# Mutating a nanobody against CMRF35-like molecule 3

The surface this nanobody covers on rodent CMRF35-like molecule 3 is a patchwork of loops and strands, with charged side chains, exposed backbone and a few hydrophobic residues. All structures and binding outcomes here are computed from models of the complex, not measured.

Target: MWLFPALLLFLPGCSTAQDPITGPNMLRGQVQGSLTVHCRYESSWKKFKKYWCQGADQRTCEILIQTDASEQLVKKDRVSINDDQTDFIVTVTMEDLRISDAGIYWCAIERFGPDNMFNVNVNIDPGRKKFQKLLARVRNQGA

Starting nanobody: QVQLVESGGGLVQPGRSLRLSCAASGYTFSLYSMAWYRQAPGKQRELVASILSDGRTDYADSVKGRFTISRDNGKNTVYLQMNSLKPEDTAVYYCNVKGTPYWGQGTQVTVSS

Backbone model:
């Protein structure tokens, strides 16, 4: 009755190793700071390009940076990407963070068929001093 | 704006060849995978061939060995060389930025005697 192979594949113990790429659902950084994202992938994707994509819709996100399918560190502007093909970890670093860097991002693997993509929500906080200055400005606009 | 413009379709007899081209603009072409799809009258649109940003290719079984997808990143163009054409290859052929809603308008290929 409950012996369909597909049903067994959806059990928690059977399906957890099948995610092609995973990472943090949300990360938080501060203005002028840096943020490091670690995304783990299944070993079969070792020799494929990995990339970091910005935008809420995964189909139309903008590729900010990608690997060359090797372990070479790639740096462009304030972003770098590295693929550790021994431990199967893609590391993205965003430096000199700005409020405008907040938003939806994707750790992704280029493949035949639909790309493997994992959603990462990035939040950027103002610093403690900047937040206190912002609160003071709001109070000065009081009725 | 992303734009994809297909060309090279036409009417040919069985066994002949055609070369389709897709000129792309409005995005960084070299970073994206590209695909050719086709749609025959009354049928669903089907994947024909795809090419990754690094040049690796894959094909539908029905065209493997007869069709070749290629790209020229310097010209922002993807190609489909179609050899040994058969009547069942008759369709509108579409260029697509793989996995996105960005499609060309299509080019008609008709193979008949």
């Amino acid at each position: 009755m409950w012996l369909f192979p597909a049903l067994l594949l959806f059990l928690p113990g059977c399906s957890t190793a099948q995610d092609p790429i995973t990472g943090p659902n949300m990360l938080r950084g501060q203005v002028q700071g840096s943020l490091t994202v670690h995304c783990r992938y299944e070993s079969s994707w070792k020799k494929f390009k990995k990339y970091w994509c910005q935008g809420a819709d995964q189909r139309t996100c903008e590729i900010l940076i990608q690997t060359d399918a090797s372990e070479q560190l790639v740096k462009k502007d304030r972003v770098s990407i590295n693929d550790d093909q021994t431990d199967f970890i893609v590391t993205v670093t965003m430096e000199d963070l700005r409020i405008s860097d907040a938003g939806i991002y994707w750790c992704a693997i280029e493949r035949f068929g639909p790309d493997n993509m994992f959603n990462v929500n990035v939040n950027i906080d103002p610093g403690r001093k900047k937040f206190q200055k912002l609160l003071a400005r709001v109070r000065n606009q009081g009725a | 704006q992303v734009q994809l413009v297909e060309s090279g379709g036409g009417l040919v007899q069985p066994g002949r060849s055609l070369r389709l081209s897709c000129a792309a603009s409005g995005y960084t072409f070299s970073l994206y995978s590209m695909a050719w799809y086709r749609q025959a009258p009354g049928k669903q649109r089907e994947l024909v061939a795809s090419i990754l940003s690094d040049g690796r290719t894959d094909y539908a079984d029905s065209v493997k060995g007869r069709f070749t997808i290629s790209r020229d990143n310097g010209k922002n163009t993807v190609y489909l060389q179609m050899n040994s054409l058969k009547p069942e290859d008759t369709a509108v052929y579409y260029c697509n930025v793989k996995g996105t809603p960005y499609w060309g308008q299509g080019t008609q290929v008709t193979v008949s005697s």

Residues are numbered sequentially along each chain, without an antibody numbering scheme. Each mutant is built on and compared with the current lead, the best design so far, beginning with the starting nanobody.

## Tyrosine 32 to valine and leucine 52 to lysine

Here's the takeaway for this pair: predicted binding deteriorates sharply. In the lead, CDR1's Tyr32 packs against target Ile63 and hydrogen-bonds to its backbone, while CDR2's Leu52 rests on target Glu110 and Phe112. Valine cannot make that bond, and lysine puts a charge beside an aromatic ring. The mutant has no reliable pose, and either change could be responsible.

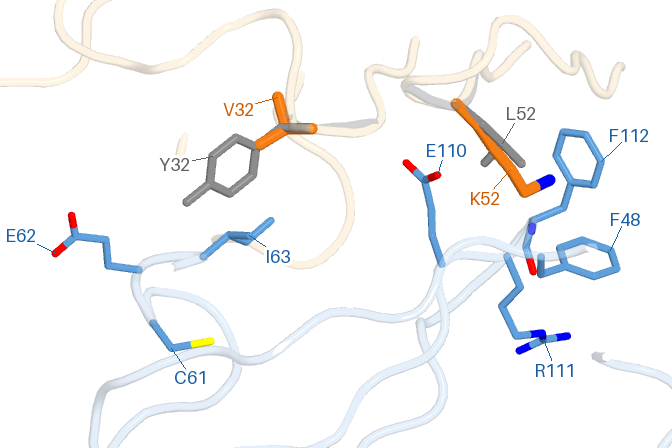
Tyrosine 32 to valine and leucine 52 to lysine, overlaid on the lead's pose near target Ile63, Glu110 and Phe112, with old side chains gray, new ones orange and target residues blue. Dashes in these pictures mark polar contacts in a single prediction; some don't hold up in repeat predictions, and the text doesn't count them.

## Arginine 56 to methionine

With this mutation, the nanobody is predicted to bind much less readily. CDR2's Arg56 lies against target Phe48 and Phe112, whereas the methionine mutant finds no convincing placement. Arginine's flat, charged tip suits aromatic rings, so a merely hydrophobic chain may be a poor substitute.

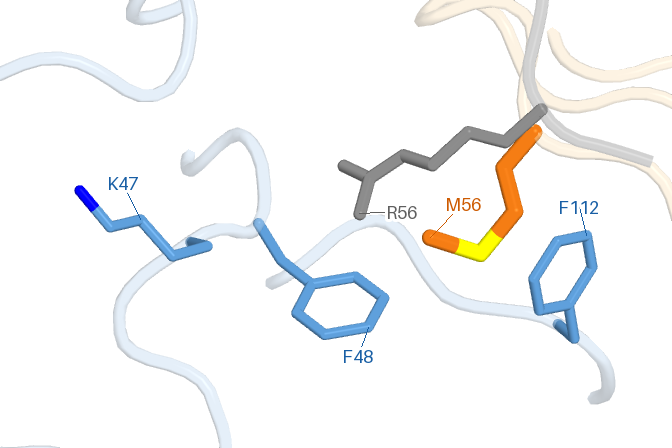
Arginine 56 to methionine, overlaid on the lead's pose beside target Lys47, Phe48 and Phe112.

## Leucine 31 to tyrosine and lysine 98 to alanine

If we introduce these two, we see far looser modelled binding. CDR1's Leu31 packs against target Ile63 and Gln66. CDR3's Lys98 forms a salt bridge with target Asp115 and hydrogen-bonds to the backbone of Arg111 and Gly113. Alanine can make none of these bonds, which may explain the uncertain pose, though the bulkier tyrosine could also contribute.

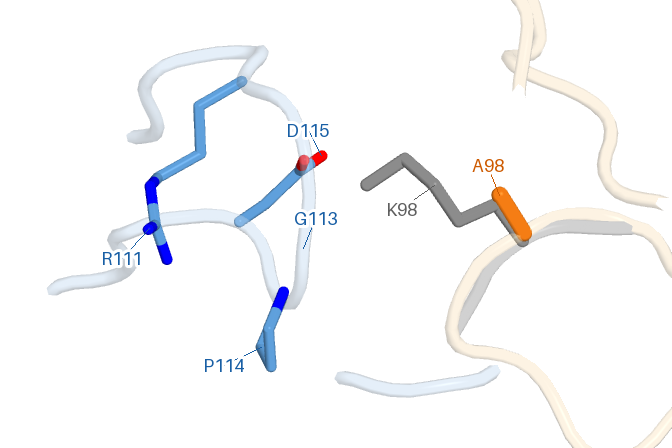
Lysine 98 to alanine, overlaid on the lead's pose near target Arg111, Gly113 and Asp115.

## Tyrosine 32 to threonine and aspartate 58 to tyrosine

The computed call on this pair: much worse. Threonine is probably too short to reach target Ile63 as Tyr32 does, and tyrosine adds bulk where CDR2's Asp58 meets target Phe112. Without a dependable pose, the new contacts cannot be read.

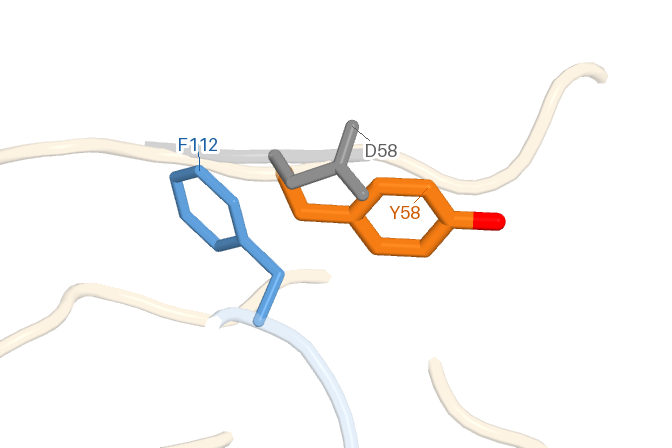
Aspartate 58 to tyrosine, overlaid on the lead's pose beside target Phe112.

## Threonine 57 to tryptophan and tyrosine 102 to serine

According to the structural model, these mutations decrease binding. CDR2's Thr57 only grazes target Phe112, while CDR3's Tyr102 leans on target Thr60. The mutant's placement is uncertain, so losing the tyrosine ring and accommodating a large tryptophan are both possible causes.

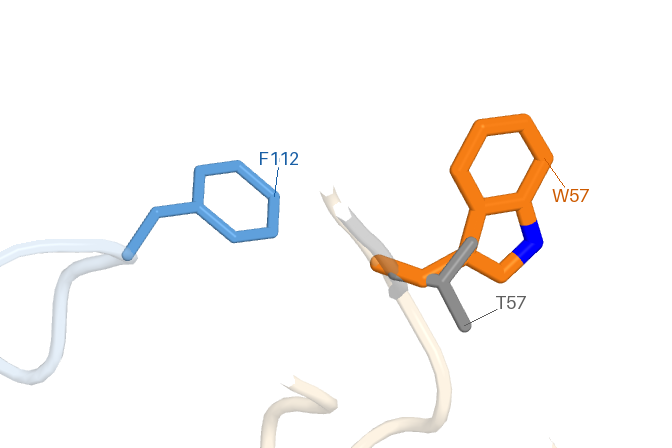
Threonine 57 to tryptophan, beside target Phe112.

## Proline 101 to valine

I'd call this mutation a predicted winner. In CDR3, Pro101 packs against target Thr60, whereas valine settles against Arg59. Elsewhere, binder Ser53 gains a hydrogen bond to target Gln66, and binder Asp54 no longer sits close to the like-charged target Glu110. Removing proline's rigid ring may let the nanobody seat more comfortably. This mutant becomes the current lead.

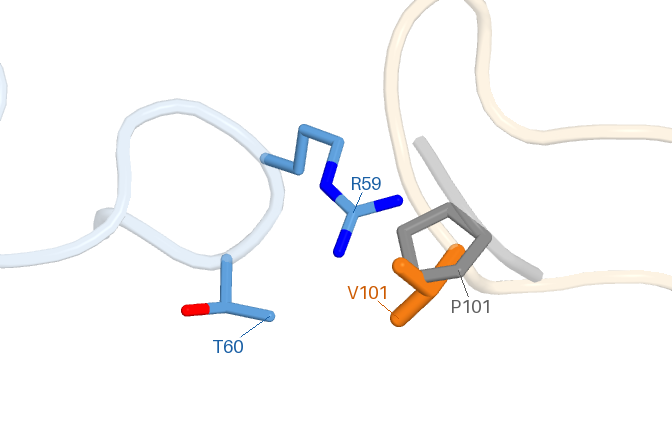
Proline 101 to valine, beside target Arg59 and Thr60.

## Tyrosine 32 to arginine

The takeaway for this mutation is that predicted binding improves. Arginine keeps the packing against target Ile63 but hydrogen-bonds to the backbone of Cys61 instead of Ile63. Its long chain and hydrogen-donating tip appear well suited to doing both jobs. Arg32 joins Val101 in the current lead.

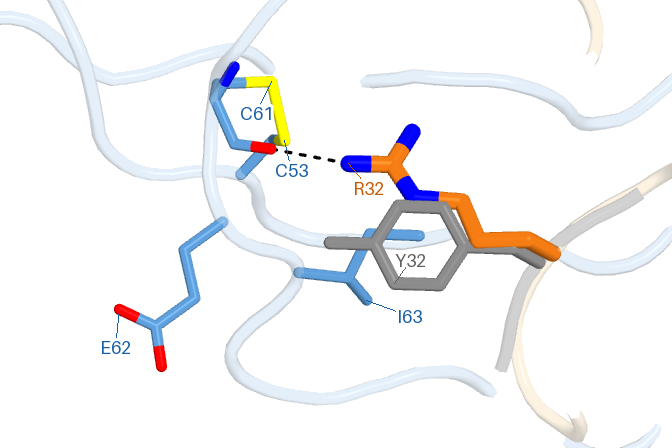
Tyrosine 32 to arginine, near target Cys61, Glu62 and Ile63.

## Lysine 98 to glutamine and valine 101 to glutamine

Carrying these two, the nanobody is expected to bind far less readily. Gln98 only packs against target Gly113, giving up lysine's salt bridge and backbone hydrogen bonds. Gln101 shifts from target Arg59 to Thr60, and binder Leu31 loses touch with target Gln66. The lost lysine bonds are the likeliest cause, although neither mutation is tested alone.

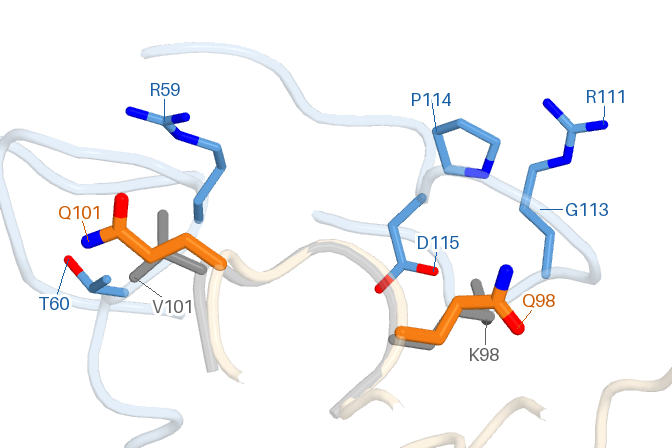
Lysine 98 and valine 101, each to glutamine, near target Arg59, Thr60, Gly113 and Asp115.

## Aspartate 54 to asparagine

If we make this swap, the model gives much looser binding. CDR2's Asp54 merely brushes target Lys49, yet its neutral counterpart leaves the nanobody without a trustworthy pose. Attraction to the lysine might matter, but so faint a contact does not explain the size of the drop.

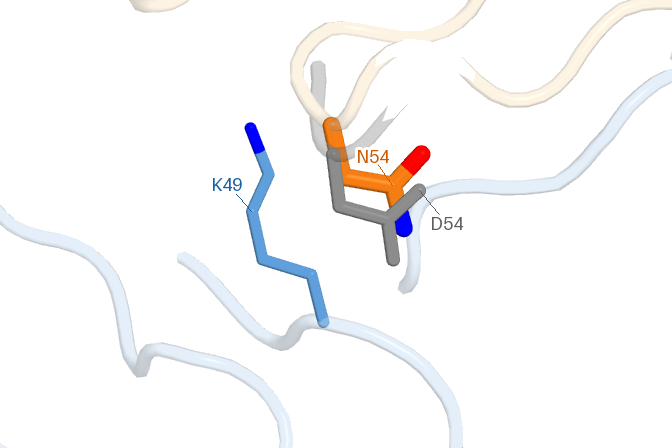
Aspartate 54 to asparagine, beside target Lys49.

## Threonine 57 to valine and glycine 99 to asparagine

The predicted call for this pair: better. Val57, like threonine, scarcely reaches target Phe112. In CDR3, Gly99 only skims target Arg59, whereas asparagine packs against target Asp115 and hydrogen-bonds to its backbone. Binder Val101 also gains a backbone-to-backbone hydrogen bond with target Arg59. The new contacts cluster in CDR3, but this mutant cannot divide the credit. Both mutations enter the current lead.

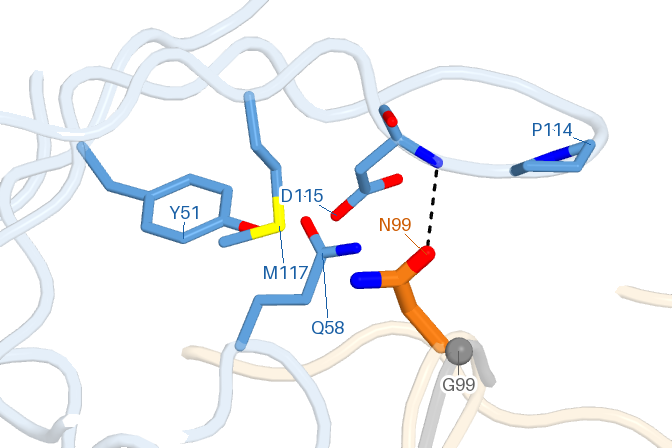
Glycine 99 to asparagine, near target Tyr51, Gln58, Asp115 and Met117.

## Arginine 32 to tyrosine

According to the model, this reversion greatly decreases binding. Tyrosine still packs against target Ile63, but its hydrogen bond returns from the Cys61 backbone to that of Ile63. Binder Asp54 again approaches target Glu110, and binder Lys98 now touches target Phe112. Arginine may therefore help position the whole nanobody, keeping the two acids apart.

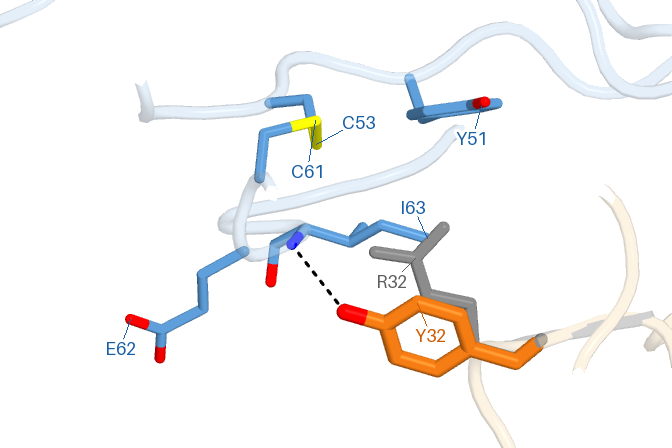
Arginine 32 to tyrosine, near target Cys61, Glu62 and Ile63.

## Arginine 32 to leucine and valine 57 to isoleucine

I'd call this pair a heavy loser for predicted binding. Leucine could plausibly pack against target Ile63, but cannot make arginine's hydrogen bond to Cys61. Isoleucine enlarges a side chain that hardly meets target Phe112. No credible pose emerges, so blaming position 32 remains an inference.

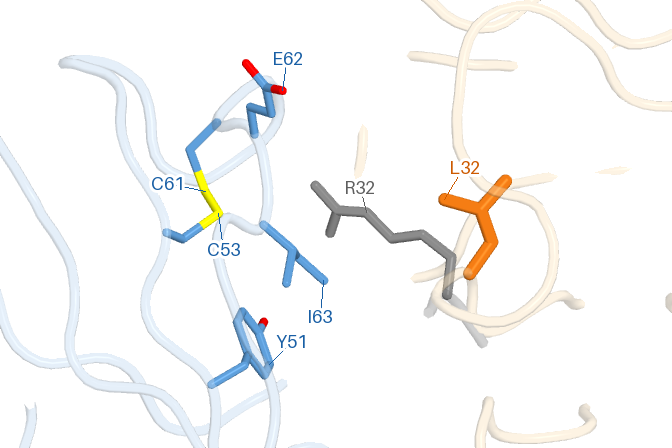
Arginine 32 to leucine, overlaid on the lead's pose near target Cys61 and Ile63.

## Serine 30 to tyrosine and aspartate 58 to phenylalanine

Here the takeaway is that computed binding deteriorates. CDR1's position 30 makes no lasting target contact as serine or tyrosine, and binder Phe58 packs against target Phe112 just as aspartate does. The added rings bring no new partners, and the contacts do not explain the decline.

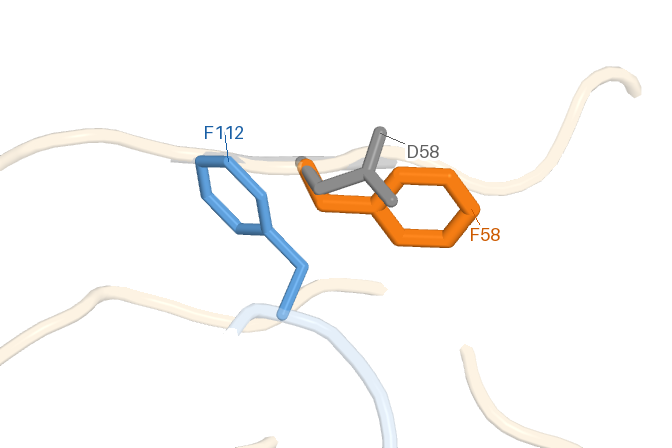
Aspartate 58 to phenylalanine, beside target Phe112.

## Serine 33 to aspartate and tyrosine 102 to serine

With these mutations, the nanobody binds much less readily in the model. CDR1's Ser33 hydrogen-bonds to target Glu110, which an aspartate would probably repel. Ser102 also lacks the ring that rests on target Thr60. The pose is unresolved, and both changes remain suspects.

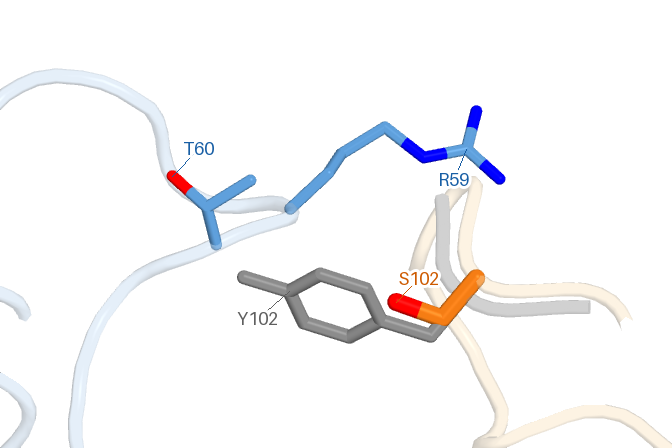
Tyrosine 102 to serine, overlaid on the lead's pose near target Arg59 and Thr60.

## Asparagine 99 to alanine

If we introduce alanine here, we can expect far looser binding. It still packs against target Asp115 but loses the hydrogen bond to its backbone, and a new contact between binder Lys98 and target Phe112 does not compensate. Since Val57 is unchanged, this isolates the value of asparagine, probably through its amide.

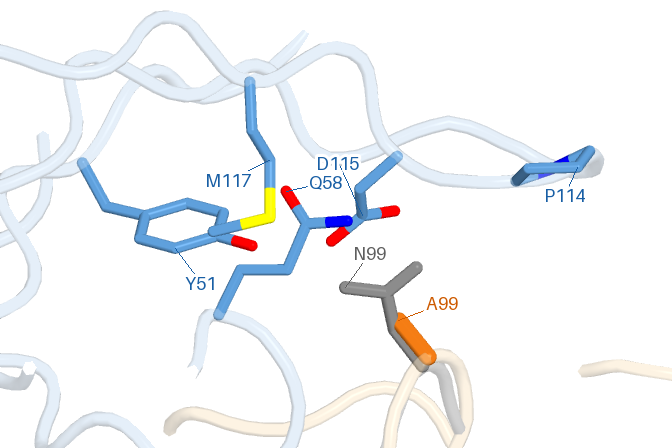
Asparagine 99 to alanine, near target Gln58, Pro114 and Asp115.

## Asparagine 99 to threonine

The modelled call on this mutation: far worse. Threonine leaves target Asp115 to pack against Gln58 and Arg59. Binder Val101 loses its backbone bond to target Arg59, binder Leu31 slips from target Gln66, and binder Lys98 again meets target Phe112. Polarity alone seems insufficient without asparagine's reach and shape.

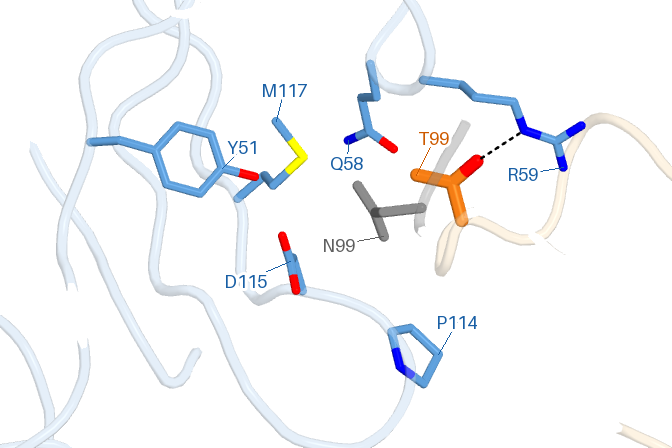
Asparagine 99 to threonine, near target Gln58, Arg59 and Asp115.

## The resulting design and what the target favors

The best design combines tyrosine 32 to arginine, threonine 57 to valine, glycine 99 to asparagine and proline 101 to valine. It is predicted to bind far better than the starting nanobody, with a confidently modelled interface.

Final nanobody: QVQLVESGGGLVQPGRSLRLSCAASGYTFSLRSMAWYRQAPGKQRELVASILSDGRVDYADSVKGRFTISRDNGKNTVYLQMNSLKPEDTAVYYCNVKNTVYWGQGTQVTVSS

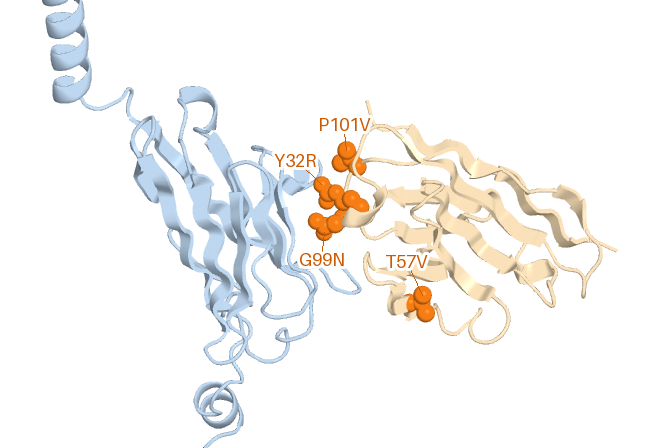
The whole final complex, with the target pale blue, the nanobody pale orange and the side chains that differ from the start as orange spheres.

The predictions favor side chains that reach the target's exposed backbone. In CDR3, that means lysine at 98 for target Arg111 and Gly113, with a salt bridge to Asp115, and asparagine at 99 for the Asp115 backbone. Valine at 101 both packs against target Arg59 and pairs with its backbone, while binder Thr100 and Tyr102 cover the same loop.

In CDR1, they favor arginine at 32, spanning target Cys61 and Ile63, beside the hydrophobic Leu31. The small hydroxyl side chains of binder Ser33 and Ser53 suit target Glu110. In CDR2, Leu52 and Arg56 cover target Phe48 and Phe112, and Arg56 also bonds to the backbone of target Lys47. The benefit of binder Val57 remains unproven.

The models argue against replacing the nanobody's Arg32, Arg56 or Asn99, and against neutralizing Asp54 despite its slight contact. Evidence from paired mutations also discourages removing Lys98 or Tyr102, adding an acid beside target Glu110, or placing aromatic bulk at binder positions 57 and 58.